# Substitutions in a nanobody designed against an NLP/P60 protein

Target, NLP/P60 protein from Leadbetterella byssophila: MRKQILLIALVLFFASCKKNSAPAANKNQILPDIALRYKGTPYKYGGNTAQGMDCSGLVFRTFAELNRSFPRSSYEQAEIFPSVPQSQIREGDLLYFKIGKTKQINHTGIVTRVVNKETIMFIHSSSSAGVREDNLYSKYWAPKFVKATRPKI

Starting nanobody, numbered sequentially along its chain: DVQLVESGGGLVQPGGSLRLSCAYSGSVSSAPFMDWYRQAPGKERELVAGIFRLRRTKADSTNYADSVKGRFTISRDSAKNTVYLQMNSLKPEDTAVYYCNAYDFGKSKMHEYWGQGTQVTVSS

The two are predicted to dock like this:
Amino acid sequence: MRKQILLIALVLFFASCKKNSAPAANKNQILPDIALRYKGTPYKYGGNTAQGMDCSGLVFRTFAELNRSFPRSSYEQAEIFPSVPQSQIREGDLLYFKIGKTKQINHTGIVTRVVNKETIMFIHSSSSAGVREDNLYSKYWAPKFVKATRPKI
Amino acid sequence: DVQLVESGGGLVQPGGSLRLSCAYSGSVSSAPFMDWYRQAPGKERELVAGIFRLRRTKADSTNYADSVKGRFTISRDSAKNTVYLQMNSLKPEDTAVYYCNAYDFGKSKMHEYWGQGTQVTVSS
């Protein structure tokens, strides 16, 4: 019994992996991607750099890295882009809050993850802990929430 | 159709002043923000100053790049459909083509408009 394999057709199968069409990309995903680079930055009133930033300074810096202008204060930032219903919040949306006794929006952050109906994570500069992620639906943040807006970039 | 037309550029000595104008027409007059950018030779276009119309109060809010803060002032005259950039204490580093930019929020997408630019040269 002679096994001679005289021809091994080496089929180098270059699988052209044309992926199935992915869901349409959310162009605003760049915003939380940029902001997450600042996680751990200390809080600094009036700051907008990696050495220290306040809540609206984080958002201002995020737009500055896209070579885009944006208002410096959170209450002005809240007046730029259209509001979206809370049920339609997605990654890249901006969140606005009132902390303490105030008639005016004084806090803001950027949605990083929509996990489920009880968990929407956002990144912000906390006065107590600097740049961190928190849950919109936490006991602390839920009653302070005012509105979400959707950037057009 | 929207048009942005810059004017007021020129040659100026260090320490001098210029006022740039951006005349705008069409739907841009309702745009929430308008900006000045500049591009120096061999560099990327950079933001210089922005002016924002607040939705509720209709007031203007402004901000500036750190490199021009305290020297440049952006302003708007809505009656004349014009945005200004007053540039004082000019430095050789301010030499660039200056562009007016506007964003118009359409129904489902943003429309971005650029002027043709005006040259500013700061040289002795």

All structures and outcomes here are computed predictions, untested by experiment.

## Round 1

Is Leu54→Phe + Tyr103→Phe predicted to weaken or strengthen the binder's grip?

Result: Weaken it greatly, leaving no reliable pose. Originally, Leu54 in CDR2 rests against the target's Glu76 and Glu79, while Tyr103 in CDR3 packs against and hydrogen-bonds to target Arg68. Phenylalanine adds bulk at the first site and removes a hydroxyl at the second; either could matter.

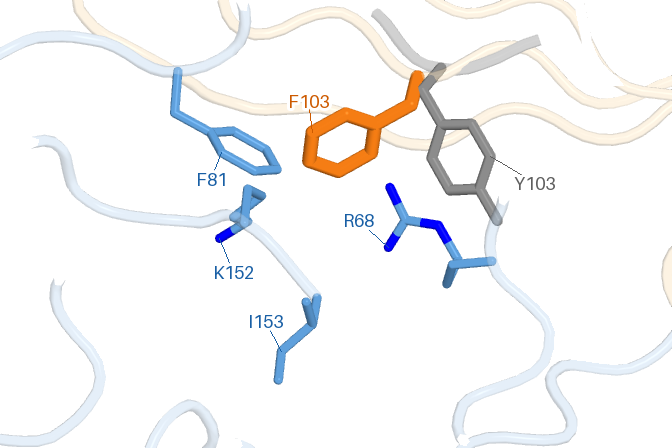
Tyr103→Phe, with the old side chain gray, the new one orange, and target Arg68, Phe81, Lys152 and Ile153 blue. In every panel, a dashed line is a polar contact in that particular model; only those that persist from model to model count as bonds in the text.

## Round 2

Gain, loss or no change in predicted binding from Pro32→Ala?

Result: Gain, and Ala32 joins the running best. Neither residue at this CDR1 position steadily touches the target, but binder Glu112 gains a salt bridge with target Arg68. Removing proline's rigid ring may let the loops settle differently.

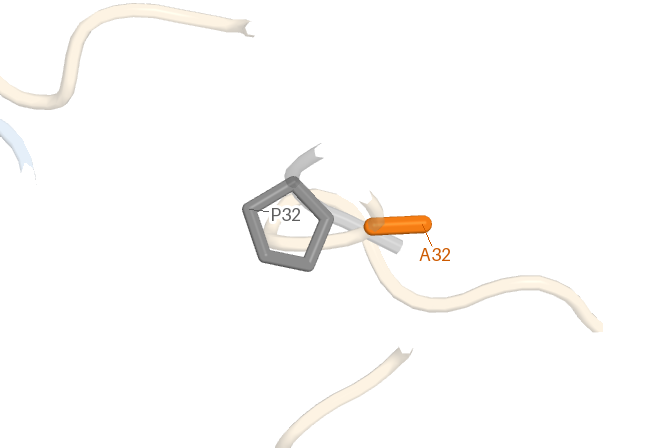
Pro32→Ala, with the old binder laid onto the new pose and no target residue close enough to draw.

## Round 3

Would the Arg55→Ile + Gly106→Gln variant be expected to bind less well than the running best?

Result: Yes, far less well, with no dependable pose. Arg55 in CDR2 packs against target Glu79 and Pro82 and hydrogen-bonds to the backbones of Glu79 and Ile80. Isoleucine lacks its reach and polar tip. Glutamine might also disturb the backbone hydrogen bond from CDR3's Gly106 to target Lys152.

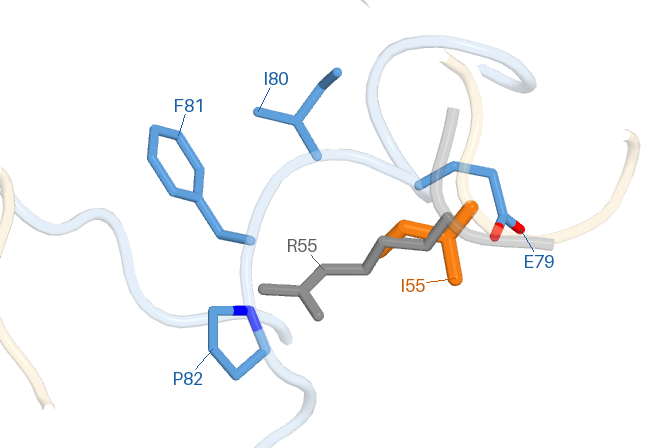
Arg55→Ile beside target Glu79, Ile80, Phe81 and Pro82.

## Round 4

Does predicted binding rise after Tyr103→Ile?

Result: No, it falls sharply, and the binder's placement becomes uncertain. In the running best, Tyr103 lies against target Arg68 and hydrogen-bonds to the backbone of Lys152. This lone substitution suggests that the site needs tyrosine's flat ring, its hydroxyl, or both.

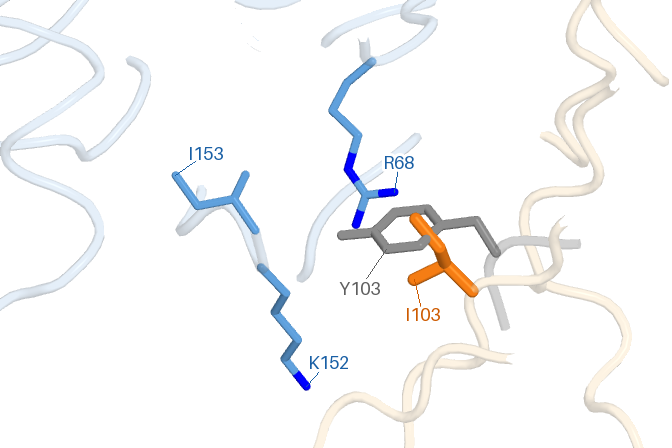
Tyr103→Ile beside target Arg68, Lys152 and Ile153.

## Round 5

With Gly50→Phe + Leu54→Asn, would the modelled binder hold on more firmly?

Result: No, much less firmly, and no convincing pose emerges. Gly50 in CDR2 only grazes target Ser69, but a ring there may not fit. Asparagine also gives up the nonpolar surface that Leu54 sets against target Glu76 and Glu79. The two effects cannot be separated.

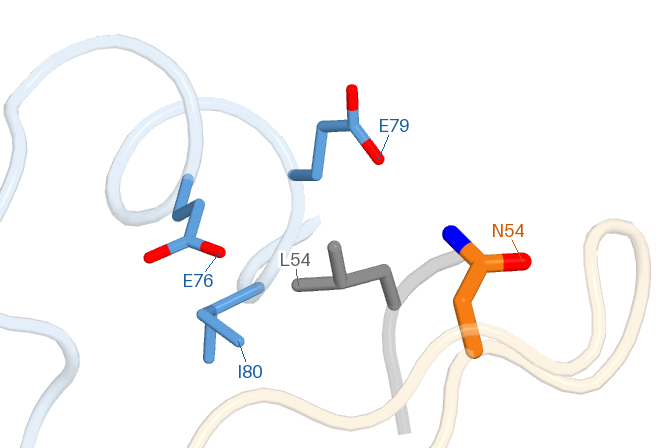
Leu54→Asn near target Glu76, Glu79 and Ile80, with the variant laid onto the earlier pose.

## Round 6

Does Phe52→Leu + Lys107→Asp weaken or strengthen the predicted grip?

Result: It weakens it severely, leaving the pose unresolved. Phe52 in CDR2 covers target Ser69, Phe70, Pro71 and Ile80, a largely nonpolar patch that leucine may fill poorly. The accompanying charge reversal in CDR3 could contribute, although Lys107 only brushes target Lys152.

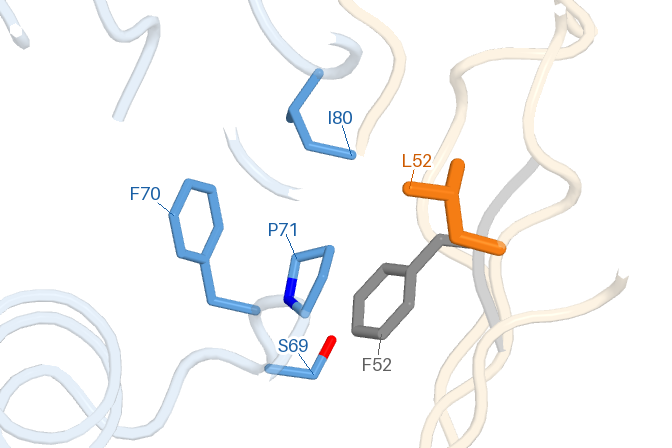
Phe52→Leu beside target Ser69, Phe70, Pro71 and Ile80.

## Round 7

Predicted gain, loss or no change from Arg56→Asn + Thr57→Arg?

Result: A large loss, without a trustworthy pose. In CDR2, Arg56 forms a salt bridge with target Glu79 but sits near the like charge of Lys147; Thr57 has no steady contact. The pair shifts the positive charge one residue along, and the contacts do not establish which substitution does the harm.

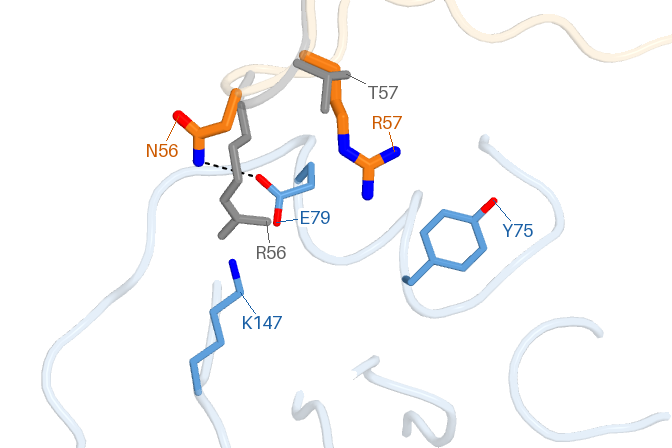
Arg56→Asn + Thr57→Arg near target Tyr75, Glu79 and Lys147.

## Round 8

Would the Phe52→Trp + Arg55→Pro variant be predicted to bind less well than the running best?

Result: Yes, far less well, with no credible placement. Tryptophan may be too large for Phe52's seat beside target Pro71 and Ile80. Proline removes Arg55's long side chain and backbone NH, plausibly disrupting the contacts around target Glu79.

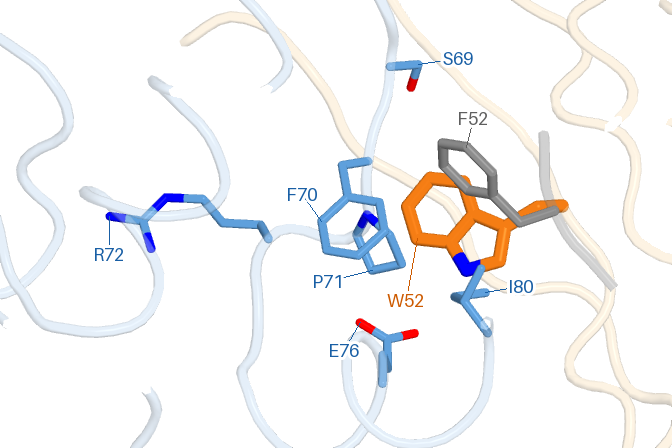
Phe52→Trp beside target Ser69, Phe70, Pro71, Arg72, Glu76 and Ile80.

## Round 9

Determine whether computed binding rises after Arg55→Phe + Asn101→Tyr.

Result: No, it falls steeply, and the pose is unreliable. Phenylalanine's ring cannot supply Arg55's hydrogen bond to the backbone of target Ile80. In CDR3, tyrosine may be too long to reproduce Asn101's hydrogen bond to target Arg68. Either loss could be responsible.

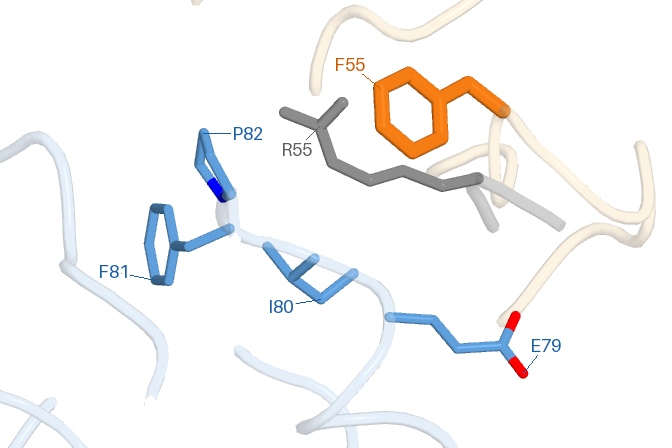
Arg55→Phe near target Glu79, Ile80, Phe81 and Pro82, with the variant laid onto the earlier pose.

## Round 10

Given Ala31→Phe + Phe105→Tyr, would the binder be expected to hold on more firmly?

Result: Yes, much more firmly, and both substitutions enter the running best. In CDR3, Tyr105 keeps phenylalanine's packing against target Phe81 and Lys152 and adds a hydrogen bond to the backbone of Ile80. Position 31 in CDR1 has no steady contact before or after. The new hydroxyl is a plausible cause, but it is not tested alone.

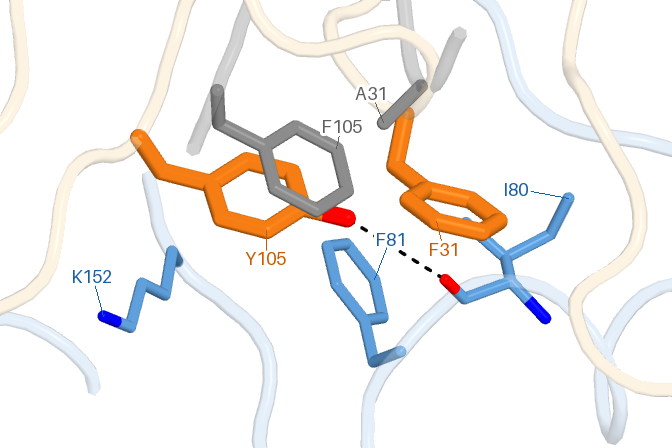
Phe105→Tyr + Ala31→Phe, shown with target Ile80, Phe81 and Lys152.

## Round 11

Is Arg55→Lys expected to weaken or strengthen the grip?

Result: Weaken it greatly. Arg55 packs along target Glu79, Phe81 and Pro82 and hydrogen-bonds to the backbones of Glu79 and Ile80, whereas Lys55 merely skims Glu79. Binder Phe52 also loses its contact with target Ser69, and Leu54 and Arg56 lose packing and a backbone hydrogen bond, respectively, with Glu79. Positive charge alone seems insufficient: arginine's flat guanidinium group probably anchors the loop.

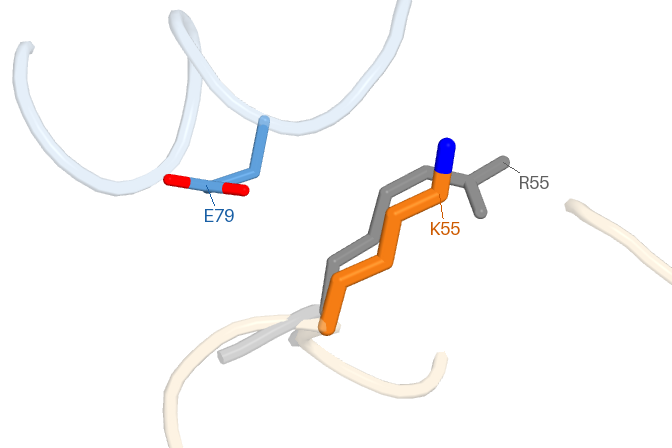
Arg55→Lys near target Glu79, with the old binder laid onto the new pose.

## Round 12

Gain, loss or no change in modelled binding from Phe52→Tyr + Gly106→Leu?

Result: A large loss. Tyr52 keeps the packing against target Ser69, Phe70, Pro71 and Ile80, and adds a hydrogen bond to the backbone of Phe70. Binder position 106 has no steady contact with either side chain. These contacts do not explain the loss; an extra hydrogen bond guarantees nothing.

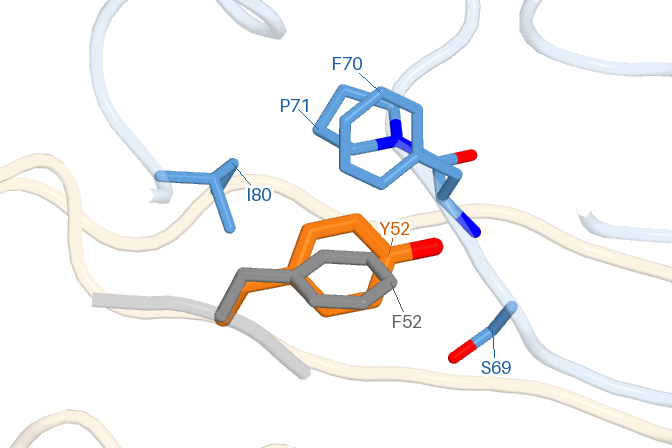
Phe52→Tyr beside target Ser69, Phe70, Pro71 and Ile80.

## Round 13

Would the Arg55→Ile + Met110→Gln variant be expected to bind less well than the running best?

Result: Yes, far less well. Ile55 retains packing and backbone pairing with target Glu79 but loses Ile80, Phe81 and Pro82. In CDR3, Met110 packs against target Lys152 and Ile153, while the more polar glutamine makes no lasting contact. Both losses probably contribute.

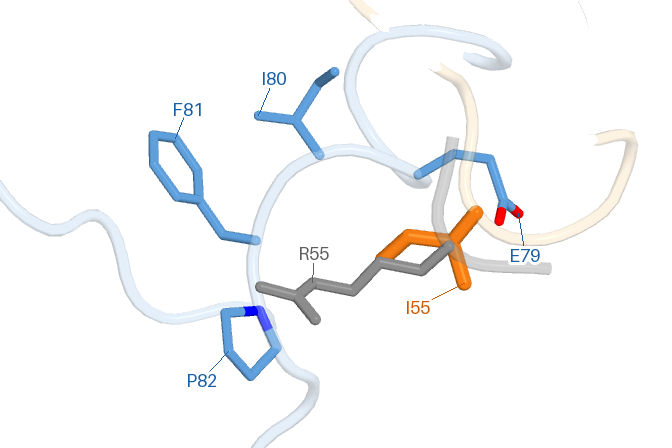
Arg55→Ile beside target Glu79, Ile80, Phe81 and Pro82.

## Round 14

Determine whether predicted binding rises after Arg56→Ser + Gly106→Thr.

Result: Yes, it rises, and both substitutions pass into the running best. Ser56 keeps the backbone hydrogen bond to target Glu79 and trades the salt bridge for a side-chain hydrogen bond. Thr106, like the glycine it replaces, has no steady contact. The salt bridge therefore appears dispensable, though neither substitution can take sole credit.

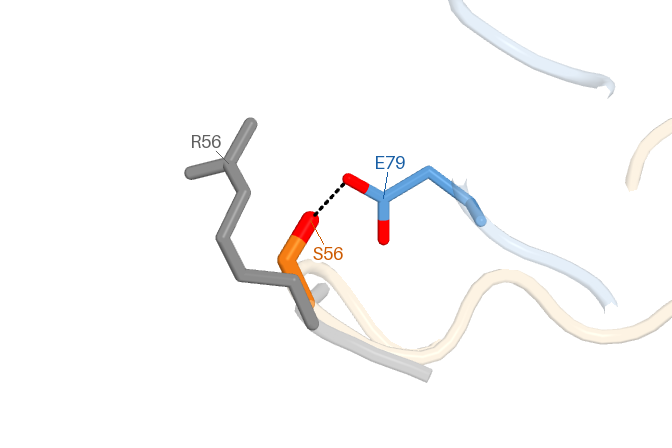
Arg56→Ser beside target Glu79.

## Round 15

With Leu54→His + Lys107→Asp, is the binder predicted to hold on more firmly?

Result: No, far less firmly, with its position left in doubt. Histidine's polar ring may fit poorly where Leu54 meets target Glu76 and Glu79. Lys107 has only a glancing contact with target Lys152, but aspartate there also features in round 6's loss, so either substitution may be responsible.

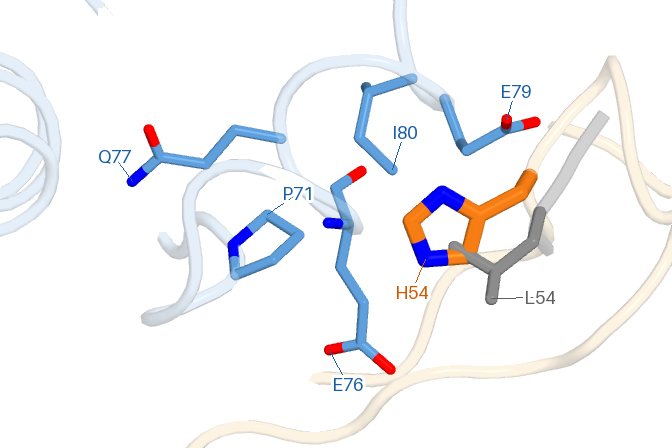
Leu54→His near target Pro71, Glu76, Gln77, Glu79 and Ile80, with the variant laid onto the earlier pose.

## What this target wants

The best design comes from round 14 and carries Ala31→Phe + Pro32→Ala + Arg56→Ser + Phe105→Tyr + Gly106→Thr. It is predicted to bind far better than the start, with a confidently modelled interface.

Final sequence: DVQLVESGGGLVQPGGSLRLSCAYSGSVSSFAFMDWYRQAPGKERELVAGIFRLRSTKADSTNYADSVKGRFTISRDSAKNTVYLQMNSLKPEDTAVYYCNAYDYTKSKMHEYWGQGTQVTVSS

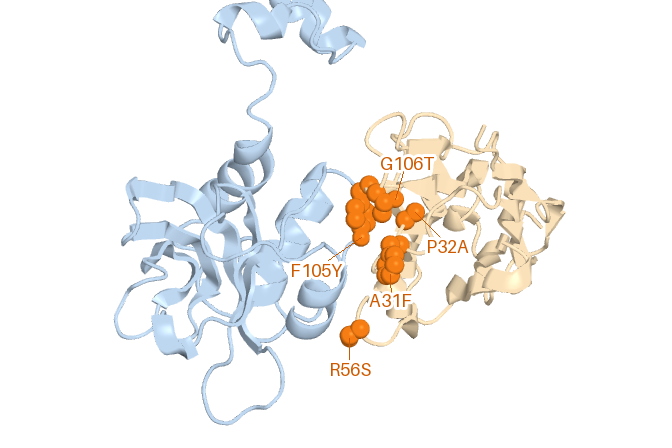
The final complex, with the target pale blue, the binder pale orange, and side chains that differ from the start as orange spheres.

The predictions favor keeping binder Arg55 and Tyr103, the two residues whose replacement alone causes a large loss. Arg55 reaches along the target from Glu79 to Pro82, and Tyr103 spans Arg68, Lys152 and Ile153.

Around them, the favored design sets aromatic Phe33 and Phe52 against the target's nonpolar Phe70 and Ile80, and aliphatic Leu54 against helical Glu76 and Glu79. Small, polar Ser56 meets target Glu79, while Tyr105 combines ring packing with a hydrogen bond to the backbone of target Ile80.

Target Arg68 takes acidic and polar partners: salt bridges from binder Asp35 and Glu112, and hydrogen bonds from Tyr37 and Asn101. The framework contributes too, with Arg45, Leu47, Ser61 and Asn63 meeting target Asn67, Ser69, Glu76 and Phe70, respectively.

The predictions argue against replacing Arg55, even with lysine, or giving up Tyr103. They also discourage changing Phe52 or Leu54 and placing aspartate at binder position 107, though that evidence comes only from paired substitutions.